# Nanobody substitutions against a rhomboid protease

The target is a rhomboid family intramembrane serine protease from Eubacteriales.

Target sequence: MKTGYLWIAAWLVFYALGFRTDMQKLFANRGLHIIGKEYYRLFTGLLLHVNLFHLAVNAAGMYFVTGFLNGQTEGWKLTVFTILSGTLANLLFSAFYPESTSIGGSPVVFSLFGLLLAFQLLRPELPRFQTGTVYASWILGIAVLGNIPIFSKNLSTFVIHLMAFGCGFLFSAAGTWAGMF

Starting nanobody, numbered sequentially along the chain, as is the target: EVQLQASGGGLVQAGGSLRLSCAASGRTSSNLYTAWFRQAPGKEREFVTAISWSDDGTSYTDSVKGRFTISRDNAKNTVYLEMNSLKPEDTAVYYCATNADAEHSSRRNEEDYDYWGQGTQVTVSS

Folding the sequences together gives this model.
């Protein structure tokens, strides 16, 4: 299972580069009224983190969700899914809040949560998600606590998590029906 | 924790000018935006203007463009609102607000601001 390690490695590299360069100025996602022609930001915003705790929580979410999904689909399909669904979530966010700024890998993590739910509902041959395990506690903990006021400081974070979860669910559901998963 | 102090309000005649200040204390290094909102009697609080700490980008509501200017002084951790050509409809309580450690935020959405100052009254007489 390599998709999760690819994202975590990219996050660590981009965080380390932030010590020498203003990575947020260069690569943060922006709402559609202020992004100009810099559409690469829709993707590169997924690679940045505000601090080490933010990175650590997303890395944990990525590790446990991709660990559970291991072997449930081909690795390259999962990598393409994460790129497309995360980028689309940022695009939807940038359209909905046209004067916004957005950074973080949580749209990728939450899109994978959406895929997980779609697989559980549509593909009964796949391993069942078992509450009470370590991996399930991390996935559910991040999915719930990342959206309540104690740990989420604003409405926009909830909105992009919902958009990302929805994109992940719909992409994977459509992919399952089309025979691609 | 961030604490904000808004000041500089008062009574002024139409066409006059005021300068509001929003001084921040506590942890401020990770703020993405500082904004001014206003609430007129009997109306909902509305966005006036915001400034981004990362790139000094500014946003203004349409009714104040060309008349109001937002700026910041990083050494004093203070944001200023210069209000010129004031009109009676600018009469409101003005609030400054900021966010900190925000991963996702919109300049105009008051729900995205974590810390709020006390209001300062601006009254524009005709």
């Amino acid at each position: 299972m390599k998709t999760g390690y690819l994202w975590i490695a990219a996050w660590l590299v981009f965080y380390a580069l932030g010590f020498r360069t203003d990575m947020q100025k260069l690569f943060a996602n922006r709402g559609l009224h202020i992004i100009g022609k810099e559409y690469y930001r829709l993707f590169t915003g997924l690679l940045l983190h505000v601090n080490l705790f933010h990175l650590a929580v997303n890395a944990a979410g990525m590790y446990f969700v991709t660990g559970f999904l291991n072997g449930q689909t081909e690795g390259w399909k999962l990598t393409v899914f994460t790129i497309l669904s995360g980028t689309l979530a940022n695009l939807l966010f940038s359209a909905f809040y046209p004067e916004s700024t957005s950074i973080g890998g949580s749209p990728v993590v939450f899109s994978l949560f959406g895929l997980l739910l779609a697989f559980q509902l549509l593909r009964p041959e796949l391993p069942r998600f078992q509450t009470g395990t370590v991996y399930a506690s991390w996935i559910l903990g991040i999915a719930v606590l990342g959206n309540i006021p104690i740990f989420s400081k604003n409405l926009s974070t909830f909105v992009i998590h919902l958009m990302a979860f929805g994109c992940g669910f719909l992409f994977s559901a459509a992919g399952t029906w089309a025979g691609m998963f | 924790e961030v604490q904000l102090q808004a000041s500089g309000g008062g009574l002024v005649q139409a066409g006059g000018s005021l300068r509001l200040s929003c001084a921040a204390s506590g942890r401020t290094s990770s703020n993405l935006y500082t904004a001014w909102f206003r609430q007129a009697p009997g109306k909902e609080r509305e966005f006036v203007t915001a400034i981004s700490w990362s790139d000094d980008g500014t946003s203004y509501t349409d009714s104040v463009k060309g008349r109001f200017t937002i700026s910041r002084d990083n050494a004093k951790n203070t944001v200023y609102l210069e209000m010129n050509s004031l009109k009676p409809e600018d009469t409101a309580v003005y609030y400054c607000a900021t966010n900190a450690d925000a991963e996702h935020s919109s300049r105009r959405n008051e729900e995205d601001y974590d810390y709020w100052g006390q209001g300062t009254q601006v009254t524009v007489s005709s």

All structures and changes in binding described here come from computation, not experiment.

## CDR3 and CDR2 around target Tyr97, His54 and Arg30

Design 1. Which tag fits the binder substitution Ser106Asn: better, worse or tie?

Result: Worse, in predicted binding, than the starting nanobody, which serves as the reference. Binder Ser106, in CDR3, rests against target Tyr97, and asparagine does the same. Nearby, binder Arg107 trades its backbone-to-backbone hydrogen bond with target Glu99 for another bond to that residue's backbone, and binder Asp112 loses its bond to the backbone of target Leu155. The larger amide may unsettle the loop. Ser106 stays.

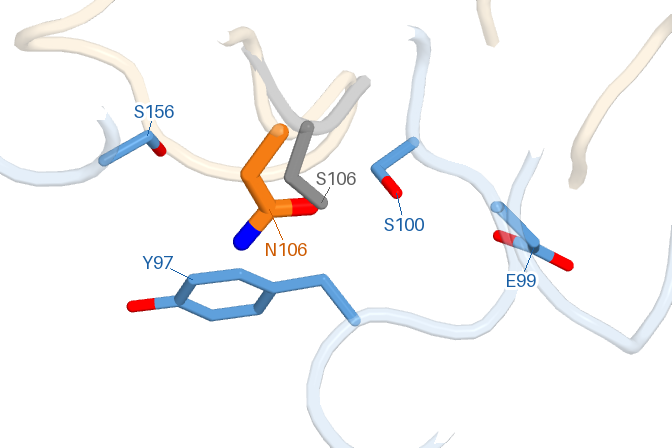
Binder Ser106Asn near target Tyr97, Glu99, Ser100 and Ser156, with the old side chain in gray, the new one in orange and target residues in blue. The close-ups each come from a single predicted structure, whose polar contacts are dashed; the text counts only contacts that most of the models share.

Design 2. Do Glu103Tyr and Arg108Lys together weaken or strengthen binding to the target?

Result: They weaken it, according to the prediction. Binder Glu103 lies against target Val50 and His54, hydrogen bonds to His54 and pairs its backbone with target Ile103. Tyrosine keeps the packing and the backbone bond but loses the bond to His54.

At binder position 108, lysine preserves arginine's salt bridge to target Glu99 but no longer packs against it. Either CDR3 change could be responsible, and neither is kept.

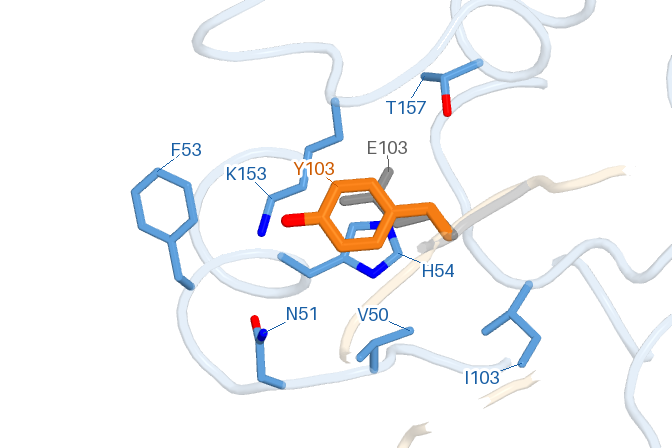
Binder Glu103Tyr with surrounding target residues, including Val50, His54, Ile103 and Lys153.

Design 3. If Asp55Leu and Asp101Tyr were made, would binding to the target suffer?

Result: Yes, binding is expected to suffer. Binder Asp55, in CDR2, forms a salt bridge with target Arg30, whereas uncharged leucine finds no lasting contact. Binder Asp101, in CDR3, only grazes target Val50 and Asn51, and tyrosine settles on no partner at all. The missing charge pair is a plausible cause, though the two substitutions cannot be separated. Both aspartates remain.

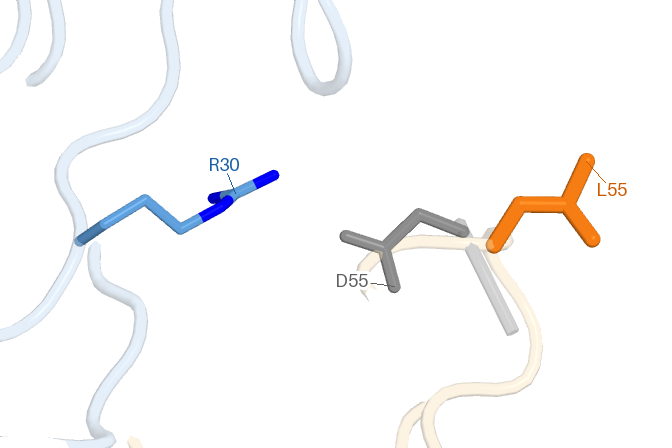
Binder Asp55Leu beside target Arg30.

## CDR3 at target Glu99

Design 4. What is the verdict on Arg107Leu: a help, a hindrance or neither?

Result: Neither, really, as modelled binding is about the same. Binder Arg107 packs against target Glu99 and shares a backbone hydrogen bond with it, and leucine does both. This suggests that the position works through its main chain and hydrocarbon portion, with little need for the charge. Elsewhere, binder Tyr33 exchanges its hydrogen bonds to target Thr101 for packing. With no clear gain, the reference keeps arginine.

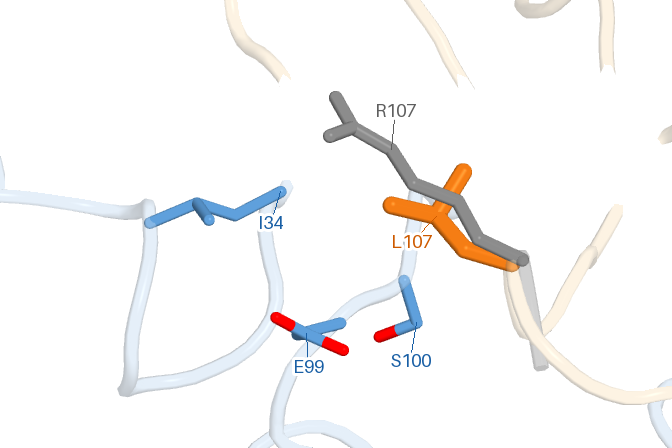
Binder Arg107Leu near target Ile34, Glu99 and Ser100.

Design 5. Does the variant with Asp101Pro and Arg107His hold on to the target more tightly?

Result: Seemingly not; its predicted grip loosens. Binder His107 still lies against target Glu99 and bonds to its backbone, though no longer through its own backbone. Binder Pro101 just brushes target Val50.

The whole nanobody also shifts. It gains a salt bridge from its Asp114 to target Lys153, but loses the hydrogen bonds from its Tyr33 to target Thr101 and from its His104 to target Ser102. Proline restricts the backbone and may reshape CDR3, although histidine could contribute too. The reference is unchanged.

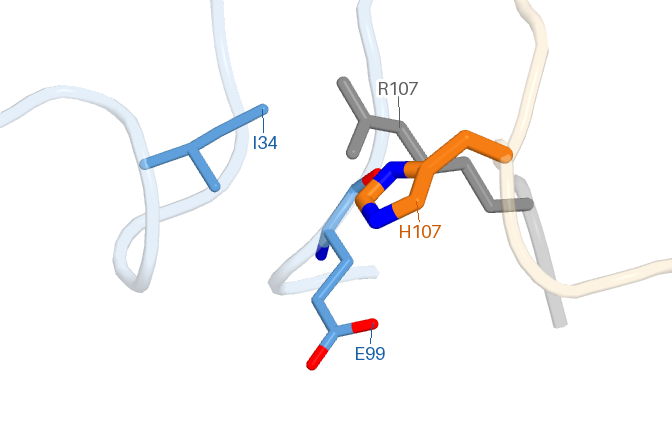
Binder Arg107His next to target Ile34 and Glu99.

## CDR3 at target Asn154 to Ser156

Design 6. Is binding to the target diminished in the Asp112Asn variant?

Result: Yes, computed binding is diminished. Binder Asp112 packs against target Asn154 and hydrogen bonds to the backbone of target Leu155 and Ser156, as well as to the Ser156 side chain. Asparagine keeps the packing and bonds to Asn154, but gives up the original hydrogen bonds.

Target Leu155 and Ser156 begin a helix, where exposed backbone NH groups typically welcome a negative charge. A neutral amide of the same size is probably a poorer partner, and it is not adopted.

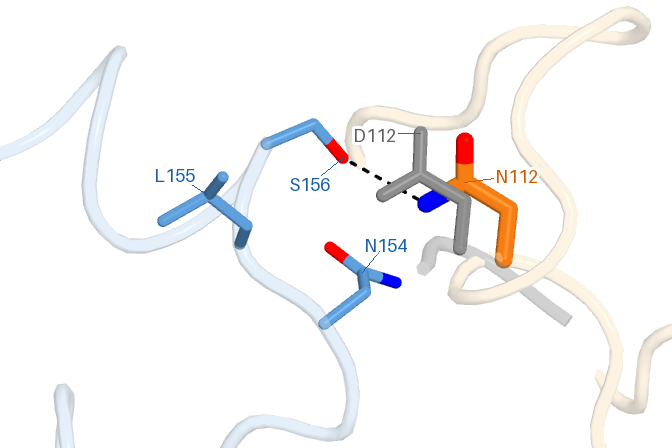
Binder Asp112Asn facing target Asn154, Leu155 and Ser156.

Design 7. How should Asp112Phe be tagged: better, worse or tie?

Result: Worse, by prediction. The binder's new phenylalanine leans on target Tyr97 and Ser156, but its ring cannot replace the aspartate's hydrogen bonds. Binder His104 also loses its bonds to target Ser102 and Asn154. Both replacements at position 112 suggest that this site prefers a carboxylate, and Asp112 stays.

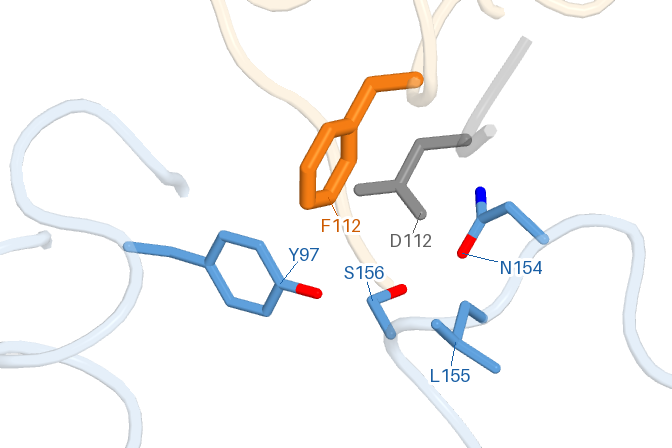
Binder Asp112Phe among target Tyr97, Asn154, Leu155 and Ser156.

## The target strand at Thr101 and the loop before it

Design 8. Does combining Ser59Ala with Ser105Glu strengthen or weaken binding?

Result: It weakens binding in the model. Binder Ser59, in CDR2, is only in light contact with target Glu99. Alanine packs against that residue but has no hydroxyl to offer it. In CDR3, Glu105 retains the serine's backbone hydrogen bond to target Thr101, and its long, charged side chain adds no contact.

Binder His104 loses its hydrogen bond to target Ser102, and binder Arg107 its backbone bond to target Glu99. The loop may accommodate glutamate poorly, but neither substitution is tested alone. Both serines are retained.

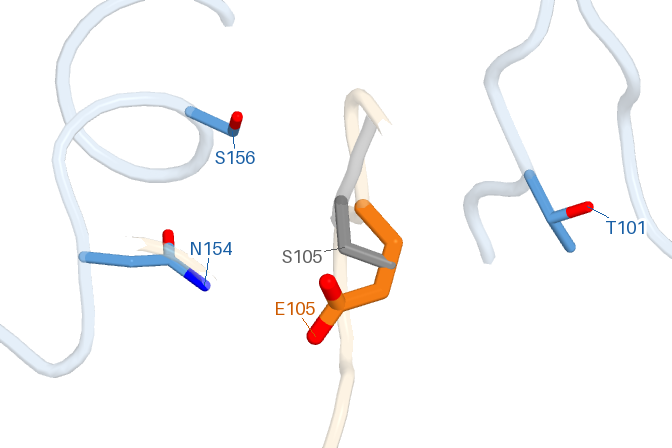
Binder Ser105Glu near target Thr101, Asn154 and Ser156.

Design 9. Would binding suffer if Ala102Val and Arg108Glu were introduced?

Result: Yes, predicted binding suffers. At binder position 102, valine skims target Val50 and Asn154 just as alanine does. At binder position 108, the charge reversal removes both the salt bridge and the packing with target Glu99, and neighbouring Arg107 loses its backbone bond to that residue. Repulsion between two glutamates is a reasonable explanation, although valine may play a part. Neither is carried forward.

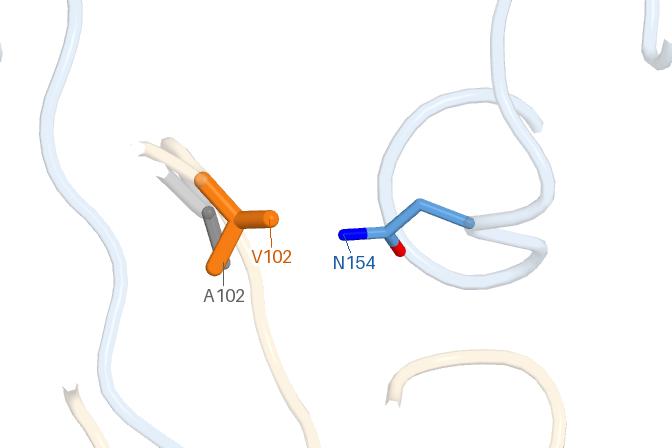
Binder Ala102Val beside target Asn154.

## CDR1

Design 10. Is Asn31Ile a help, a hindrance or neither for binding the target?

Result: A help, the prediction says. Neither asparagine nor isoleucine at this CDR1 position makes a consistent contact with the target. Elsewhere, binder Ser59 gains a hydrogen bond to target Glu99, while binder His104 stops packing on target Phe93 and binder Arg108 stops packing on Glu99.

That Ser59 bond also appears in designs that fare no better than the start, so the contacts do not explain the gain. The Asn31Ile variant becomes the reference.

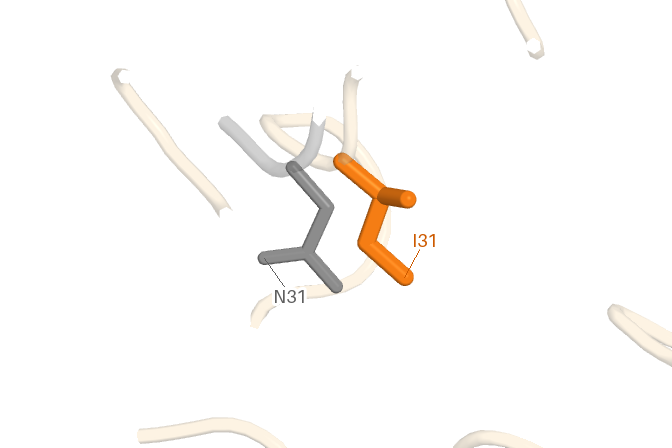
Binder Asn31Ile, with no target residue close enough to be drawn.

## The middle and end of CDR3

Design 11. Do His104Leu and Asn109Val give the nanobody a tighter hold on the target?

Result: Seemingly not; its modelled grip is far looser. In the reference, binder His104 nestles against target Ser156, Thr157 and Ile160, hydrogen bonds to target Ser102 and uses its backbone to bond to target Asn154. Binder Asn109 lightly contacts target Tyr97, Leu155 and Ser156.

With both replaced, the nanobody cannot be placed reliably, so the new contacts are unknown. Histidine combines a flat ring for packing with nitrogens for hydrogen bonding, and leucine can supply only packing. That makes His104Leu the likelier cause, though it is not isolated. Both substitutions are dropped.

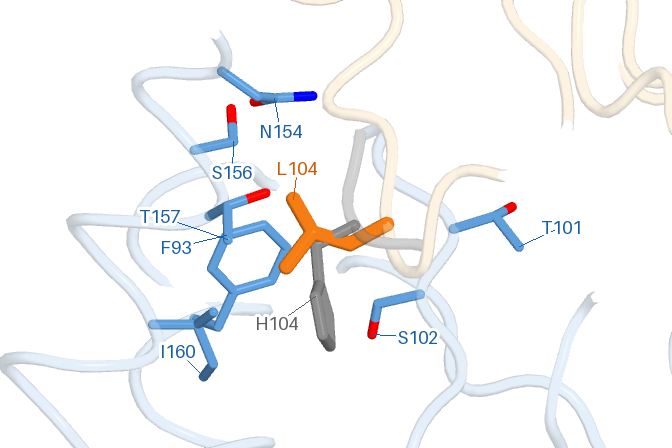
Binder His104Leu at the site lined by target Phe93, Ser102, Asn154, Ser156, Thr157 and Ile160.

Design 12. Does Asp114Ala diminish binding to the target?

Result: No, predicted binding is essentially undiminished. Binder Asp114 has no persistent target contact in the reference, and alanine has none either. Its salt bridge to target Lys153 in the shifted pose of design 5 is absent here, so the charge seems dispensable. The reference keeps Asp114.

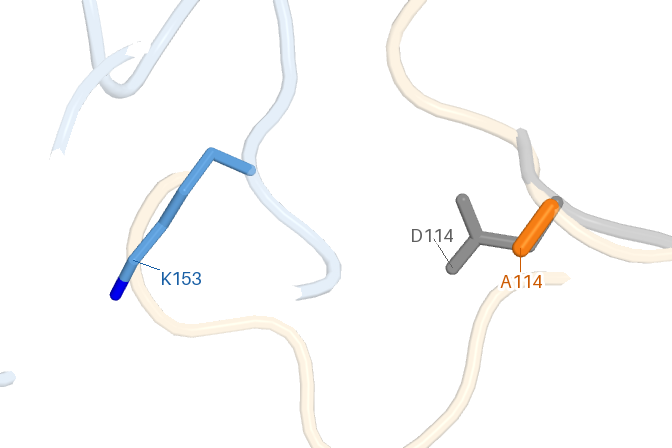
Binder Asp114Ala near target Lys153.

## Around target Lys25, Asn51 and Thr101

Design 13. Which tag suits Ser54Val with Ser105Val: better, worse or tie?

Result: Better, as computed. Binder Ser54, in CDR2, has no regular partner, whereas valine packs against target Lys25, presumably along the lysine's hydrocarbon chain. Binder Val105 keeps the backbone hydrogen bond to target Thr101. Valine favors an extended backbone, which may suit pairing with this target strand.

Next door, binder His104 regains its packing on target Phe93 and adds a hydrogen bond to the backbone of target Ile103, while losing its packing on target Ser156. The credit cannot be divided between the valines. Both join Ile31 in the new reference.

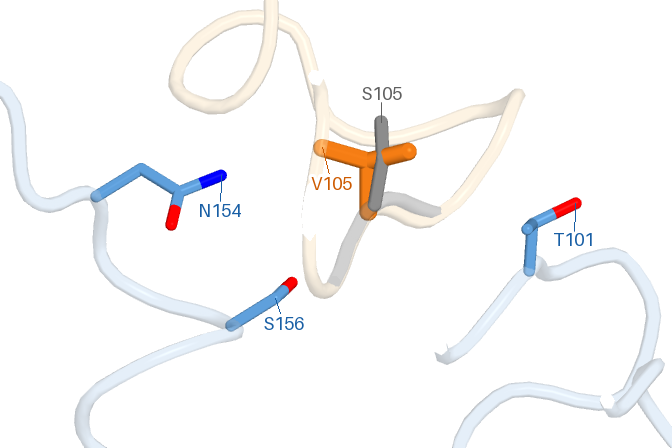
Binder Ser105Val near target Thr101, Asn154 and Ser156.

Design 14. Does Asp101Glu weaken or strengthen binding?

Result: It is predicted to weaken it. Binder Asp101 only grazes target Val50 and Asn51, and the longer glutamate reaches far enough to hydrogen bond to Asn51. However, binder His104 loses contact with target Phe93, and binder Asp112 swaps its bond to target Asn154 for packing and a bond to the backbone of target Leu155.

The new bond may come at the expense of the loop's fit. All three replacements at position 101 occur in weaker predictions, though only this one is tested alone. Aspartate stays.

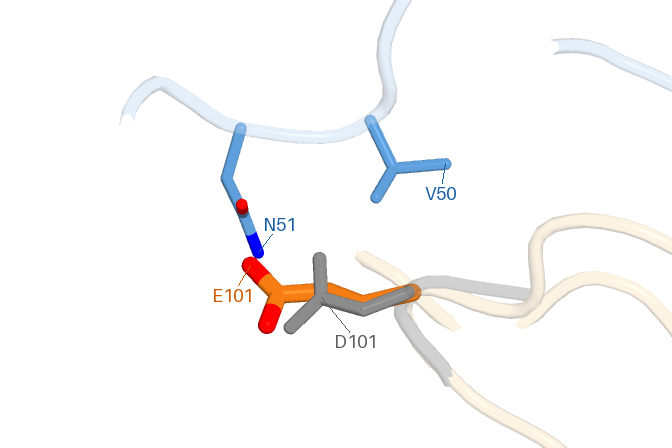
Binder Asp101Glu beside target Val50 and Asn51.

Design 15. If Leu32Phe and Val105Ala were made, would binding suffer?

Result: Yes, the model expects it to. Binder Leu32, in CDR1, rests on target Thr101, and phenylalanine extends that contact to target Ile103. Binder Ala105 keeps the backbone bond to Thr101. Further along CDR3, hydrogen bonds disappear between binder Asn109 and target Ser156, and between binder Asp112 and target Asn154.

Alanine may support the loop less well than valine, or the bulkier phenylalanine may displace it. Neither is kept.

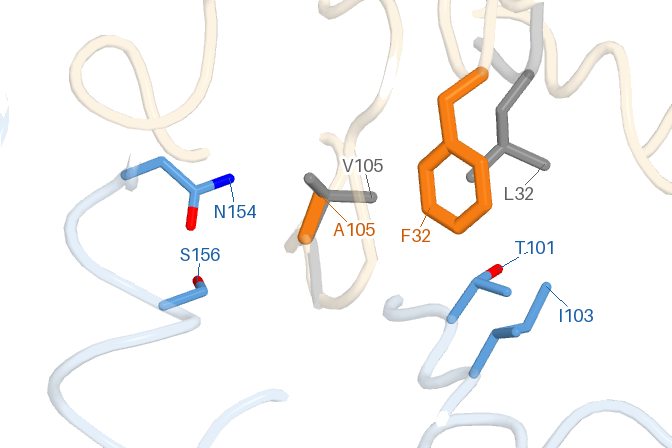
Binder Val105Ala and Leu32Phe with target Thr101, Ile103, Asn154 and Ser156.

## What the predictions favor

The best nanobody overall is design 13, carrying Asn31Ile, Ser54Val and Ser105Val. Its predicted binding is far better than that of the start, and its interface is modelled with confidence.

Final sequence: EVQLQASGGGLVQAGGSLRLSCAASGRTSSILYTAWFRQAPGKEREFVTAISWVDDGTSYTDSVKGRFTISRDNAKNTVYLEMNSLKPEDTAVYYCATNADAEHVSRRNEEDYDYWGQGTQVTVSS

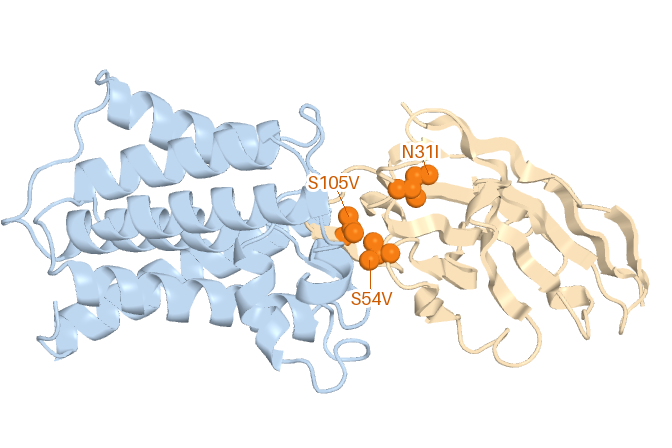
The whole final complex, with the target in pale blue, the binder in pale orange and side chains that differ from the start as orange spheres.

The predictions favor a CDR3 whose backbone pairs with target Ile103, Thr101 and Glu99 through binder positions 103, 105 and 107. Within that stretch, they favor histidine at 104, packed against target Phe93, Pro107, Thr157 and Ile160 and hydrogen bonded to target Ser102 and Ser106. Binder position 106 does better with a small serine than with asparagine against target Tyr97, while 107 accepts arginine or leucine.

Polar side chains surround this core. Binder Asp112 and Asn109 bond to target Ser156, and Asp112 has the clearest support from single substitutions. Binder Glu103 pairs with target Lys153, Asp55 with target Arg30, and Arg108 with target Glu99, although these three are only ever changed alongside another residue.

Modest hydrophobic changes are favored at binder positions 54 and 105, as a pair of valines, and at 31 for reasons the contacts leave open. Binder Leu32 and Tyr33 complete the hold on target Thr101.

The predictions argue against removing the carboxylate at binder position 112, lengthening Asp101 or replacing His104 and Asn109 together. More tentatively, they discourage an acid facing target Glu99 and new aromatic bulk at binder positions 32 and 103. An added contact is a poor guide when the hydrogen bonds of CDR3 are lost along the way.